# Notebook: a nanobody against a DUF2624 family protein

## The starting design

The target is a DUF2624 family protein from Oceanobacillus, possibly one domain of a longer chain. The binder is a nanobody, which meets its target mainly through three loops, CDR1, CDR2 and CDR3. Every structure and outcome here is computed; nothing has been measured in the laboratory.

Target sequence: MSVILKEIIKNKMKQLRKEELLYYSNQYGITLTETEAKHILKYIHENDFDIFSLQEIDKLHKKIAEITNHATANKAKNLFLQIITAYGLENYFQ

Starting design: QVQLVETGGGLVQPGGSLRLSCTASGFTLSTRLTTWYRQAPGKQRELVAVIFPLNGDTNYTDSVRGRFTISRDNTKNMVYLQMNSLKPEDTAVYYCNVFPDDSWGQGTQVTVSS

The two are predicted to dock like this:
């Protein structure tokens, strides 16, 4: 994967809007309230989140559980793991 | 196996326009992050444009921003690259690709020459 593509994806995460997070989560069967989405985005934006870091993904999973509940956080984690496994992406994450 | 086919390349004068097309068989482009790359002779393949799945947000490398437009037609399962104000430095083979698939088509040649 291109270094520039990684940066574009990271920048998309930094600029992710509440409406987009609600749209994407709903499309994957994950229901969030507006308040929950706002808090998740605040965490992502304030922490210079790197979506390609396994450590930062693990921290985000724990933060989602705090903001929502363990069931919701586990759905998000399982979806993420399914995508990584289905597309053979393990080597892109650090 | 994913198959991507690029068409629409050709020879054009500086300042001209071309529209490239990317078609896929075996999957739906609207649910995938679709990219255009280009490779000039003797250079590494470089990213040109990206269109995000679902909501269709776009992004561009700086050298083409404002001149190129990536778009998607979900009814035809196609992604396009509209290239305007073409320059000689845009001369390359253009490829479409879907993240995270590492499969590449044969590309389509774009030549910008006076």
């Amino acid at each position: 994967m291109s270094v520039i593509l990684k940066e574009i994806i990271k920048n998309k995460m930094k600029q992710l809007r509440k409406e987009e997070l609600l749209y994407y989560s709903n499309q994957y069967g994950i229901t969030l309230t507006e308040t929950e989405a706002k808090h998740i985005l605040k965490y992502i934006h304030e922490n210079d989140f790197d979506i390609f870091s396994l450590q930062e993904i693990d921290k985000l999973h724990k933060k989602i559980a705090e903001i929502t509940n363990h069931a919701t956080a586990n759905k998000a984690k399982n979806l993420f793991l399914q995508i990584i496994t289905a597309y053979g992406l393990e080597n892109y994450f650090q | 196996q994913v198959q991507l086919v690029e068409t629409g390349g050709g020879l054009v004068q500086p300042g001209g326009s071309l529209r490239l097309s990317c078609t896929a068989s075996g999957f739906t482009l609207s649910t995938r992050l679709t990219t255009w790359y280009r490779q000039a002779p003797g250079k590494q393949r470089e990213l040109v444009a990206v269109i995000f799945p679902l909501n269709g947000d776009t992004n561009y490398t700086d050298s083409v921003r404002g001149r190129f437009t990536i778009s998607r037609d979900n009814t035809k399962n196609m992604v396009y690259l509209q290239m305007n104000s073409l320059k000689p430095e845009d001369t390359a083979v253009y490829y479409c690709n879907v993240f995270p698939d590492d499969s590449w088509g044969q590309g389509t040649q774009v030549t910008v020459s006076s």

The starting design has no modelled pose firm enough to trust, so its residues can be placed in their loops but not against particular target residues. It serves as the first parent. Each design below changes the current parent, and replaces it only if it is predicted to bind better.

## CDR3 and CDR2, one residue at a time

The first mutation is Asp101 to Gly, in the binder's CDR3. It removes a negative charge and the whole side chain. What Asp101 touches in the parent is unknown. Predicted affinity stays about level, and the parent is kept. The new pose is just as uncertain, so the contacts cannot say why the loss of the charge matters so little.

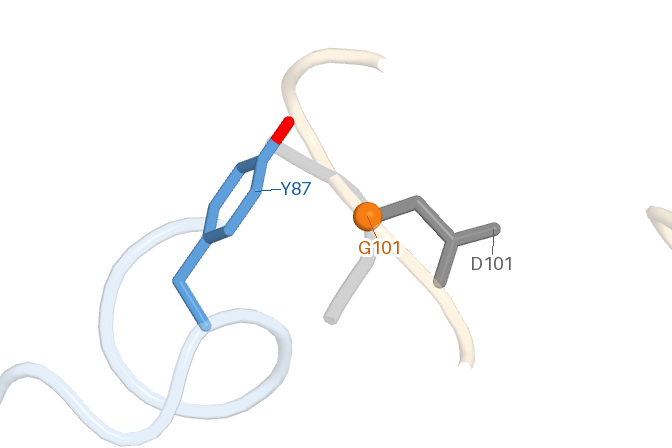
Asp101 to Gly, with the old side chain in gray, the new residue in orange and the target's Tyr87 in blue; the old binder is laid onto the new pose. Each close-up shows one of several predicted models, with close polar atoms joined by dashes; the description keeps to bonds found in a majority of the models.

The next design carries Leu54 to Lys, in CDR2. A greasy side chain gives way to a long, positively charged one, again with no dependable contact to start from. The mutation is predicted to impair binding, and the parent stands. No clear pose emerges; one possibility is that position 54 faces a surface that does not welcome a positive charge.

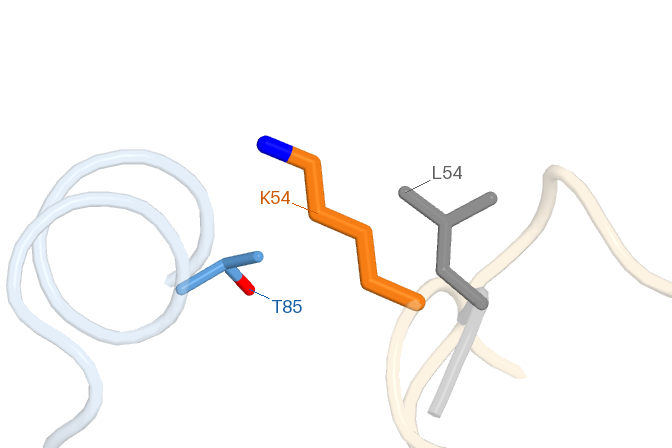
Leu54 to Lys, drawn with the target's Thr85.

## CDR1, CDR2 and CDR3 in combination

Three mutations now arrive together: Arg32 to Trp in CDR1, and Leu54 to Phe and Asp57 to Asn in CDR2. They add two aromatic rings and remove two charges, one positive and one negative. Computed binding goes down, so the parent is unchanged. Neither model offers a trustworthy contact, and the three effects cannot be separated.

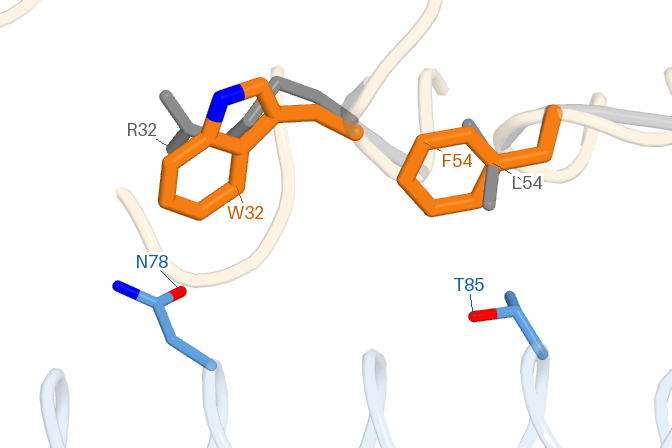
Arg32 to Trp and Leu54 to Phe, drawn with the target's Asn78 and Thr85.

Another trio follows: Pro53 to Leu and Asn55 to Gly in CDR2, with Pro100 to Ala in CDR3. Two rigid prolines disappear and a flexible glycine comes in. Predicted affinity decreases, and the parent remains. Looser loops may be part of the cause, but without a firm pose this is only a guess.

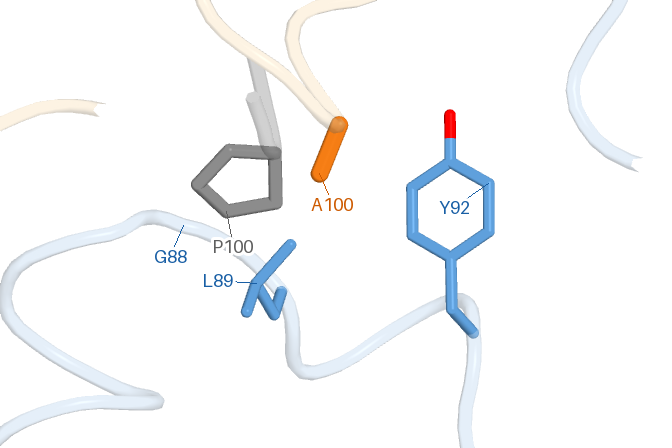
Pro100 to Ala, drawn with the target's Gly88, Leu89 and Tyr92.

The next design combines Arg32 to Ala and Thr35 to Ser in CDR1 with Phe99 to Leu in CDR3. All three side chains shrink, and Arg32 also loses its charge. The set is predicted to impair binding, and the parent is retained. The contacts are still too uncertain to explain the result.

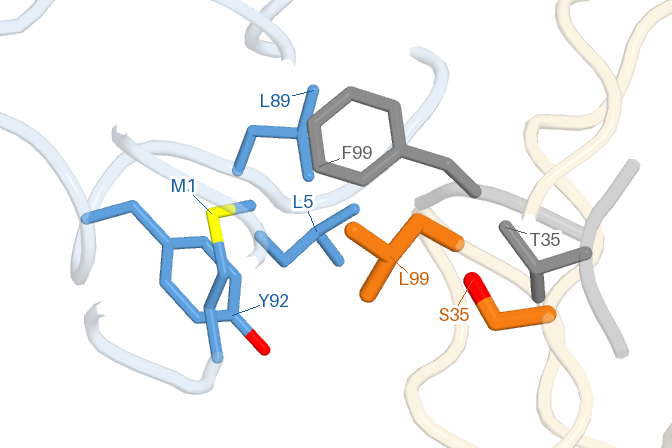
Thr35 to Ser and Phe99 to Leu, drawn with the target's Met1, Leu5, Leu89 and Tyr92.

Leu54 to Tyr in CDR2 is now joined by Phe99 to Gly and Asp101 to Gly in CDR3. The parent still gives no reliable account of what the old residues touch. This time predicted affinity increases by a large margin, and the design becomes the new parent. A confident pose appears: the binder's Tyr54 lies against the target's Tyr23, Tyr24 and Tyr28, Gly99 only grazes Tyr87 and Gly88, and Gly101 has no steady contact. An aromatic residue plausibly suits this tyrosine cluster. Asp101 to Gly alone changed little in the first parent, but the other two mutations are not separated.

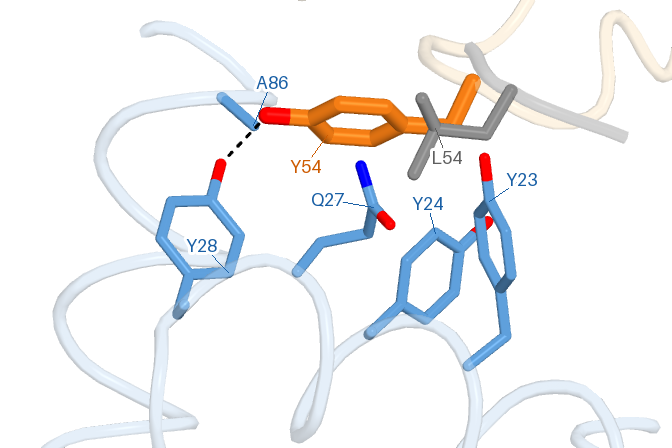
Leu54 to Tyr, drawn with the target's Tyr23, Tyr24, Gln27, Tyr28 and Ala86.

From this parent, Pro53 to Leu and Tyr54 to Trp in CDR2 are paired with Gly99 to Ser in CDR3. Pro53 rests on the target's Ala86 and Tyr87, while Tyr54 and Gly99 have the contacts just described. Computed binding goes down sharply, and the parent stays. The confident pose is gone, so no new contacts can be read. Tryptophan is aromatic too, but larger and without tyrosine's hydroxyl; it may fit poorly, though any of the three could be responsible.

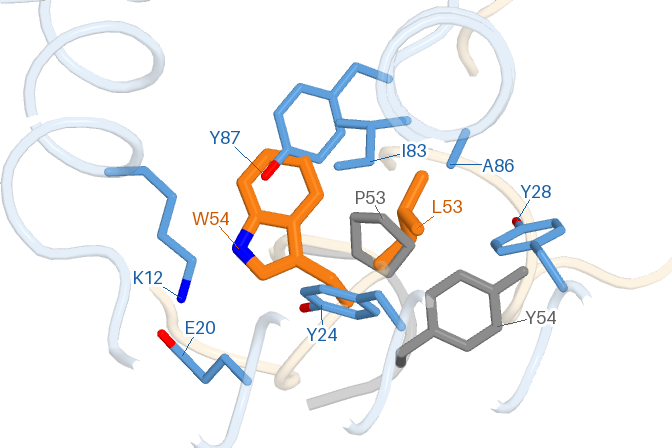
Pro53 to Leu and Tyr54 to Trp, drawn with target residues including Tyr24, Tyr28, Ala86 and Tyr87.

The following design introduces Arg32 to Phe in CDR1, Asn59 to Phe in CDR2 and Gly99 to Leu in CDR3. In the parent, Arg32 lies on the target's Ala86 and Asn59 on Ile8, with Gly99 skimming Tyr87 and Gly88. The trio is predicted to impair binding severely, and the parent is kept. Phe32 now meets Ile83, Phe59 still covers Ile8, and Leu99 reaches Leu89. Meanwhile Leu33 loses its backbone-to-backbone hydrogen bond with Ala86 and its contact with Tyr87, and Val50 leaves Leu5. The added bulk may push the loops out of place.

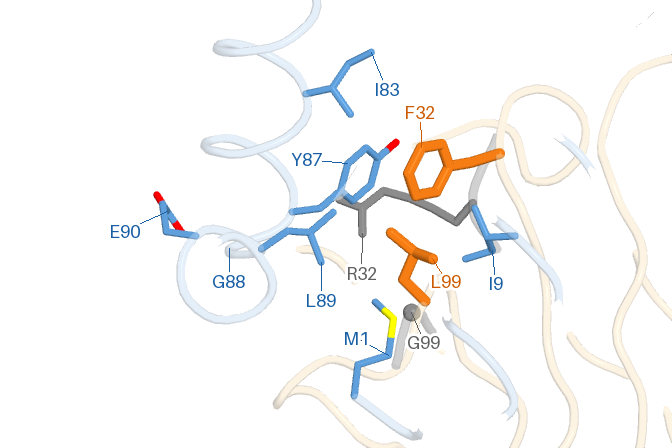
Arg32 to Phe and Gly99 to Leu, drawn with target residues including Ile83, Tyr87 and Leu89.

## The CDR2 tip and the CDR3 loop

Asn55 to Phe in CDR2 comes with Pro100 to Gly and Asp102 to Asn in CDR3. Before the change, the binder's Asn55 hydrogen-bonds to the target's Glu20, Pro100 lies on Met1, Gly88 and Leu89, and Asp102 hydrogen-bonds to Asn91. Together the mutations are predicted to improve binding, and this design takes over as parent. Phe55 now covers Glu19, Glu20, Tyr23 and Tyr24. Gly100 shares a backbone-to-backbone hydrogen bond with Tyr87, and the Asn102 side chain hydrogen-bonds to the backbone of Thr85, Ala86 and Gly88. In CDR1, contacts of Arg32 and Leu33 shift from Ala86 to Tyr87. A likely reason is the extra aromatic surface beside the target's tyrosines, together with the new hydrogen bonds, but the shares are unknown.

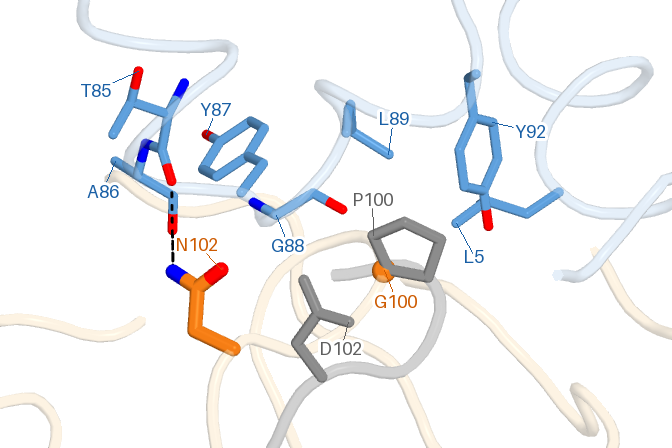
Pro100 to Gly and Asp102 to Asn, drawn with target residues including Thr85, Ala86, Tyr87 and Gly88.

Asn102 to Leu is then tried alone. It replaces the polar side chain that holds the backbone of Thr85, Ala86 and Gly88. Predicted affinity decreases greatly, and the parent is unchanged. Leu102 finds no steady contact, and Arg32 loses Tyr87, although Phe52 gains Ile9. Here one mutation carries the whole effect: leucine's side chain cannot form hydrogen bonds, which fits the loss.

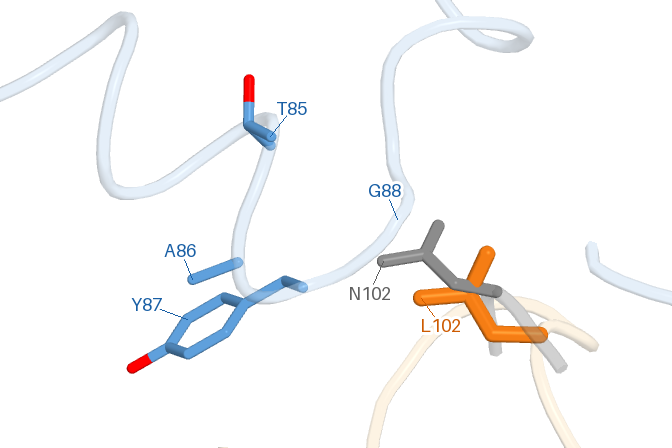
Asn102 to Leu, drawn with the target's Thr85, Ala86, Tyr87 and Gly88.

## The CDR1 and CDR2 faces

Leu33 to Asp in CDR1 is combined with Phe52 to Leu and Tyr54 to Leu in CDR2. In the parent, Leu33 touches the target's Ile9 and Tyr87 and hydrogen-bonds to Tyr87 through its own backbone; Phe52 lies on Ile8 and Lys12, and Tyr54 on Tyr23, Tyr24 and Gln27. Computed binding falls steeply, leaving the parent in place. The confident pose is lost. A negative charge at 33 should sit badly among greasy and aromatic neighbors, and two rings vanish at the same time.

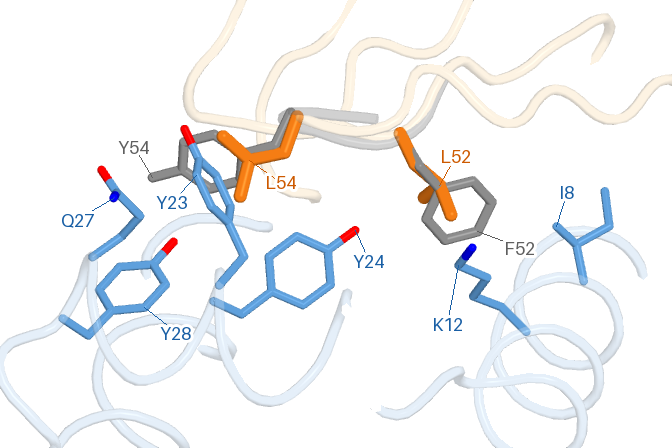
Phe52 to Leu and Tyr54 to Leu, drawn with target residues including Ile8, Lys12, Tyr23 and Tyr24.

Tyr54 to Leu returns with Asn59 to Phe, also in CDR2, and Asn102 to His in CDR3. The parent's Tyr54 and Asn102 contacts are as above, and Asn59 rests on the target's Ile8. The combination is predicted to impair binding badly, and the parent stays. Leu54 keeps Tyr23 and Tyr24 but not Gln27, Phe59 keeps Ile8, and His102 merely lies against Gly88. The missing hydrogen bonds from position 102 offer a plausible reason, and framework residue Leu47 also drops its contact with Leu5.

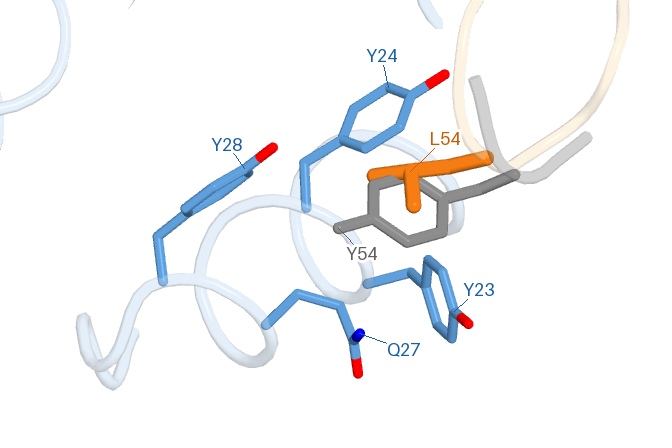
Tyr54 to Leu, drawn with the target's Tyr23, Tyr24, Gln27 and Tyr28.

Next come Leu33 to Tyr in CDR1 and Phe52 to Tyr and Tyr54 to Trp in CDR2. They alter the same three contact points, this time with aromatic side chains throughout. Predicted affinity drops far below the parent's, so nothing is carried forward. No dependable pose survives. Aromatic character alone seems not to be enough; size or the added hydroxyls may matter, but the culprit is not isolated.

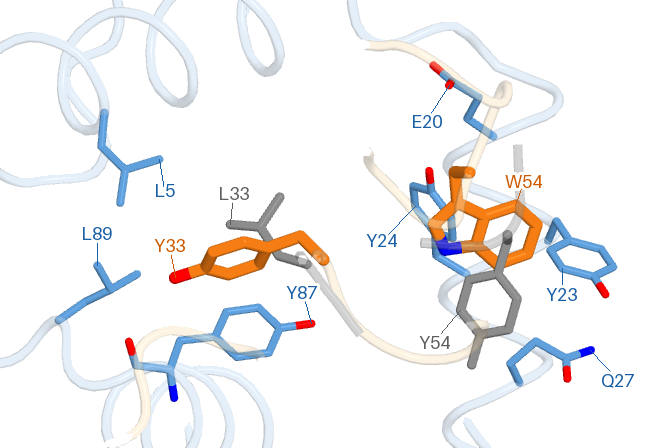
Leu33 to Tyr and Tyr54 to Trp, drawn with target residues including Tyr23, Tyr24 and Tyr87.

Arg32 to Trp in CDR1, Tyr54 to Thr in CDR2 and Gly99 to Ala in CDR3 form the next set. The parent's Arg32 lies on the target's Tyr87, Tyr54 on Tyr23, Tyr24 and Gln27, and Gly99 brushes Leu5 and Tyr87. The set is predicted to impair binding by a wide margin, and the parent holds. Trp32 still covers Tyr87, Thr54 keeps only the two tyrosines, and Ala99 grazes Tyr87 and Leu89. Thr35 gains Leu5, but Leu33 loses its contact and hydrogen bond with Tyr87, and Gly100 loses its backbone bond there. The smaller, non-aromatic Thr54 may also cover less surface.

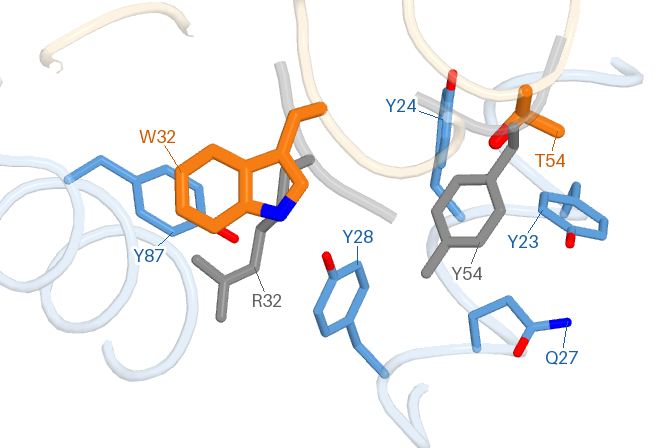
Arg32 to Trp and Tyr54 to Thr, drawn with target residues including Tyr23, Tyr24, Gln27 and Tyr87.

Arg32 to Val and Leu33 to Arg in CDR1 now accompany Tyr54 to Asn in CDR2. The charge moves from position 32 to 33, and the ring at 54 disappears; the parent's contacts at all three are those already given. Computed binding goes down heavily, and the parent remains. With no confident pose left, the contacts give no direct answer, though a charged residue at 33 is a poor match for Ile9.

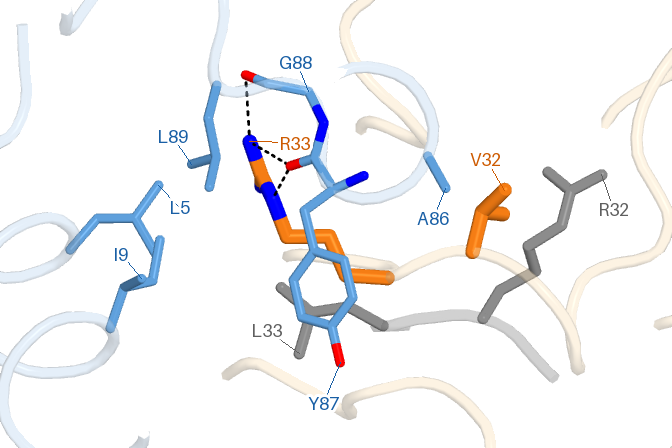
Arg32 to Val and Leu33 to Arg, drawn with target residues including Ile9, Ala86 and Tyr87.

Thr31 to Ser in CDR1 joins Gly99 to Ala and Asn102 to Leu in CDR3. Thr31 skims the target's Tyr28 and Tyr87, Gly99 brushes Leu5 and Tyr87, and Asn102 holds the target backbone. Predicted affinity decreases greatly, and the parent is kept. Ser31 gains a hydrogen bond from its backbone to Tyr87, Ala99 lies on Tyr87, and Val50 meets Ile8, yet Leu102 has no steady contact. The result agrees with Asn102 to Leu on its own, which is enough to cause a large predicted loss.

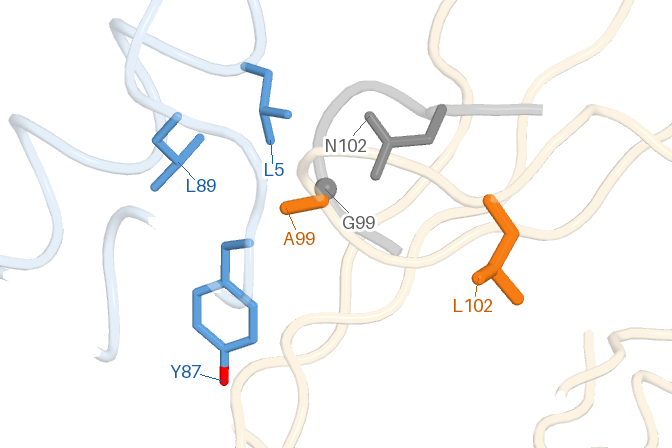
Gly99 to Ala and Asn102 to Leu, drawn with the target's Leu5, Tyr87 and Leu89, the old binder laid onto the new pose.

Arg32 to Val is now made alone, replacing the long, charged side chain that lies on Tyr87. The mutation is predicted to improve binding, and the design becomes the parent. Val32 still touches Tyr87, and Gly101 gains a backbone-to-backbone hydrogen bond with it. A compact, uncharged side chain may simply suit this aromatic neighbor better.

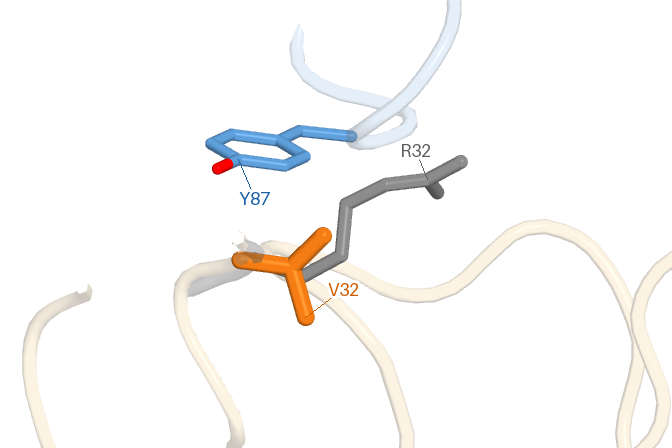
Arg32 to Val, drawn with the target's Tyr87.

## The final complex

This last parent is the best design overall, with predicted affinity far above that of the start.

Final design: QVQLVETGGGLVQPGGSLRLSCTASGFTLSTVLTTWYRQAPGKQRELVAVIFPYFGDTNYTDSVRGRFTISRDNTKNMVYLQMNSLKPEDTAVYYCNVGGGNSWGQGTQVTVSS

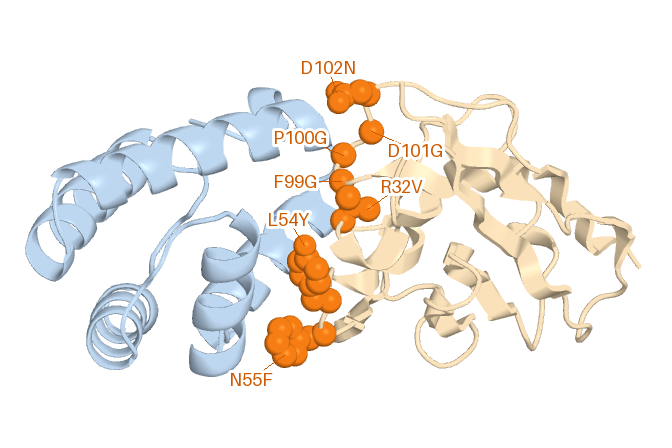
The whole final complex, with the target in pale blue, the binder in pale orange and the side chains that differ from the start as orange spheres.

## What this target wants from a binder

The modelled site is mostly helical, greasy and rich in tyrosine, with a few charged residues at its edge. The predictions favor aromatic side chains at the CDR2 tip: Tyr54 over Tyr23, Tyr24 and Gln27, and Phe55 over Glu19, Glu20 and the same tyrosines. Replacing Tyr54 with Trp, Leu, Thr or Asn always accompanies a large predicted loss, but never alone.

Nearby, Phe52 covers Ile8 and Lys12, Asn59 rests on Ile8, and Asp57 forms a salt bridge with Lys12 despite lying close to the like-charged Glu20. Pro53 hydrogen-bonds to Tyr24 through its backbone. Framework Leu47 adds greasy contact with Ile4 and Leu5.

Around Tyr87, the predictions favor a compact, uncharged Val32 and a greasy Leu33; Asp, Arg and Tyr at 33 appear only in failing combinations. In CDR3, Val98 also touches Tyr87, while Gly100 and Gly101 hydrogen-bond to it through their backbones. Larger residues at Gly99 fare poorly, though always in company.

The clearest single lesson is at 102: keep a side chain that can hydrogen-bond to the target's backbone at Thr85 and Ala86, as Asn does, and avoid leucine. Elsewhere, the safest course is to avoid charge at 33 and extra bulk near the CDR3 glycines, and to test each position alone before trusting the pattern.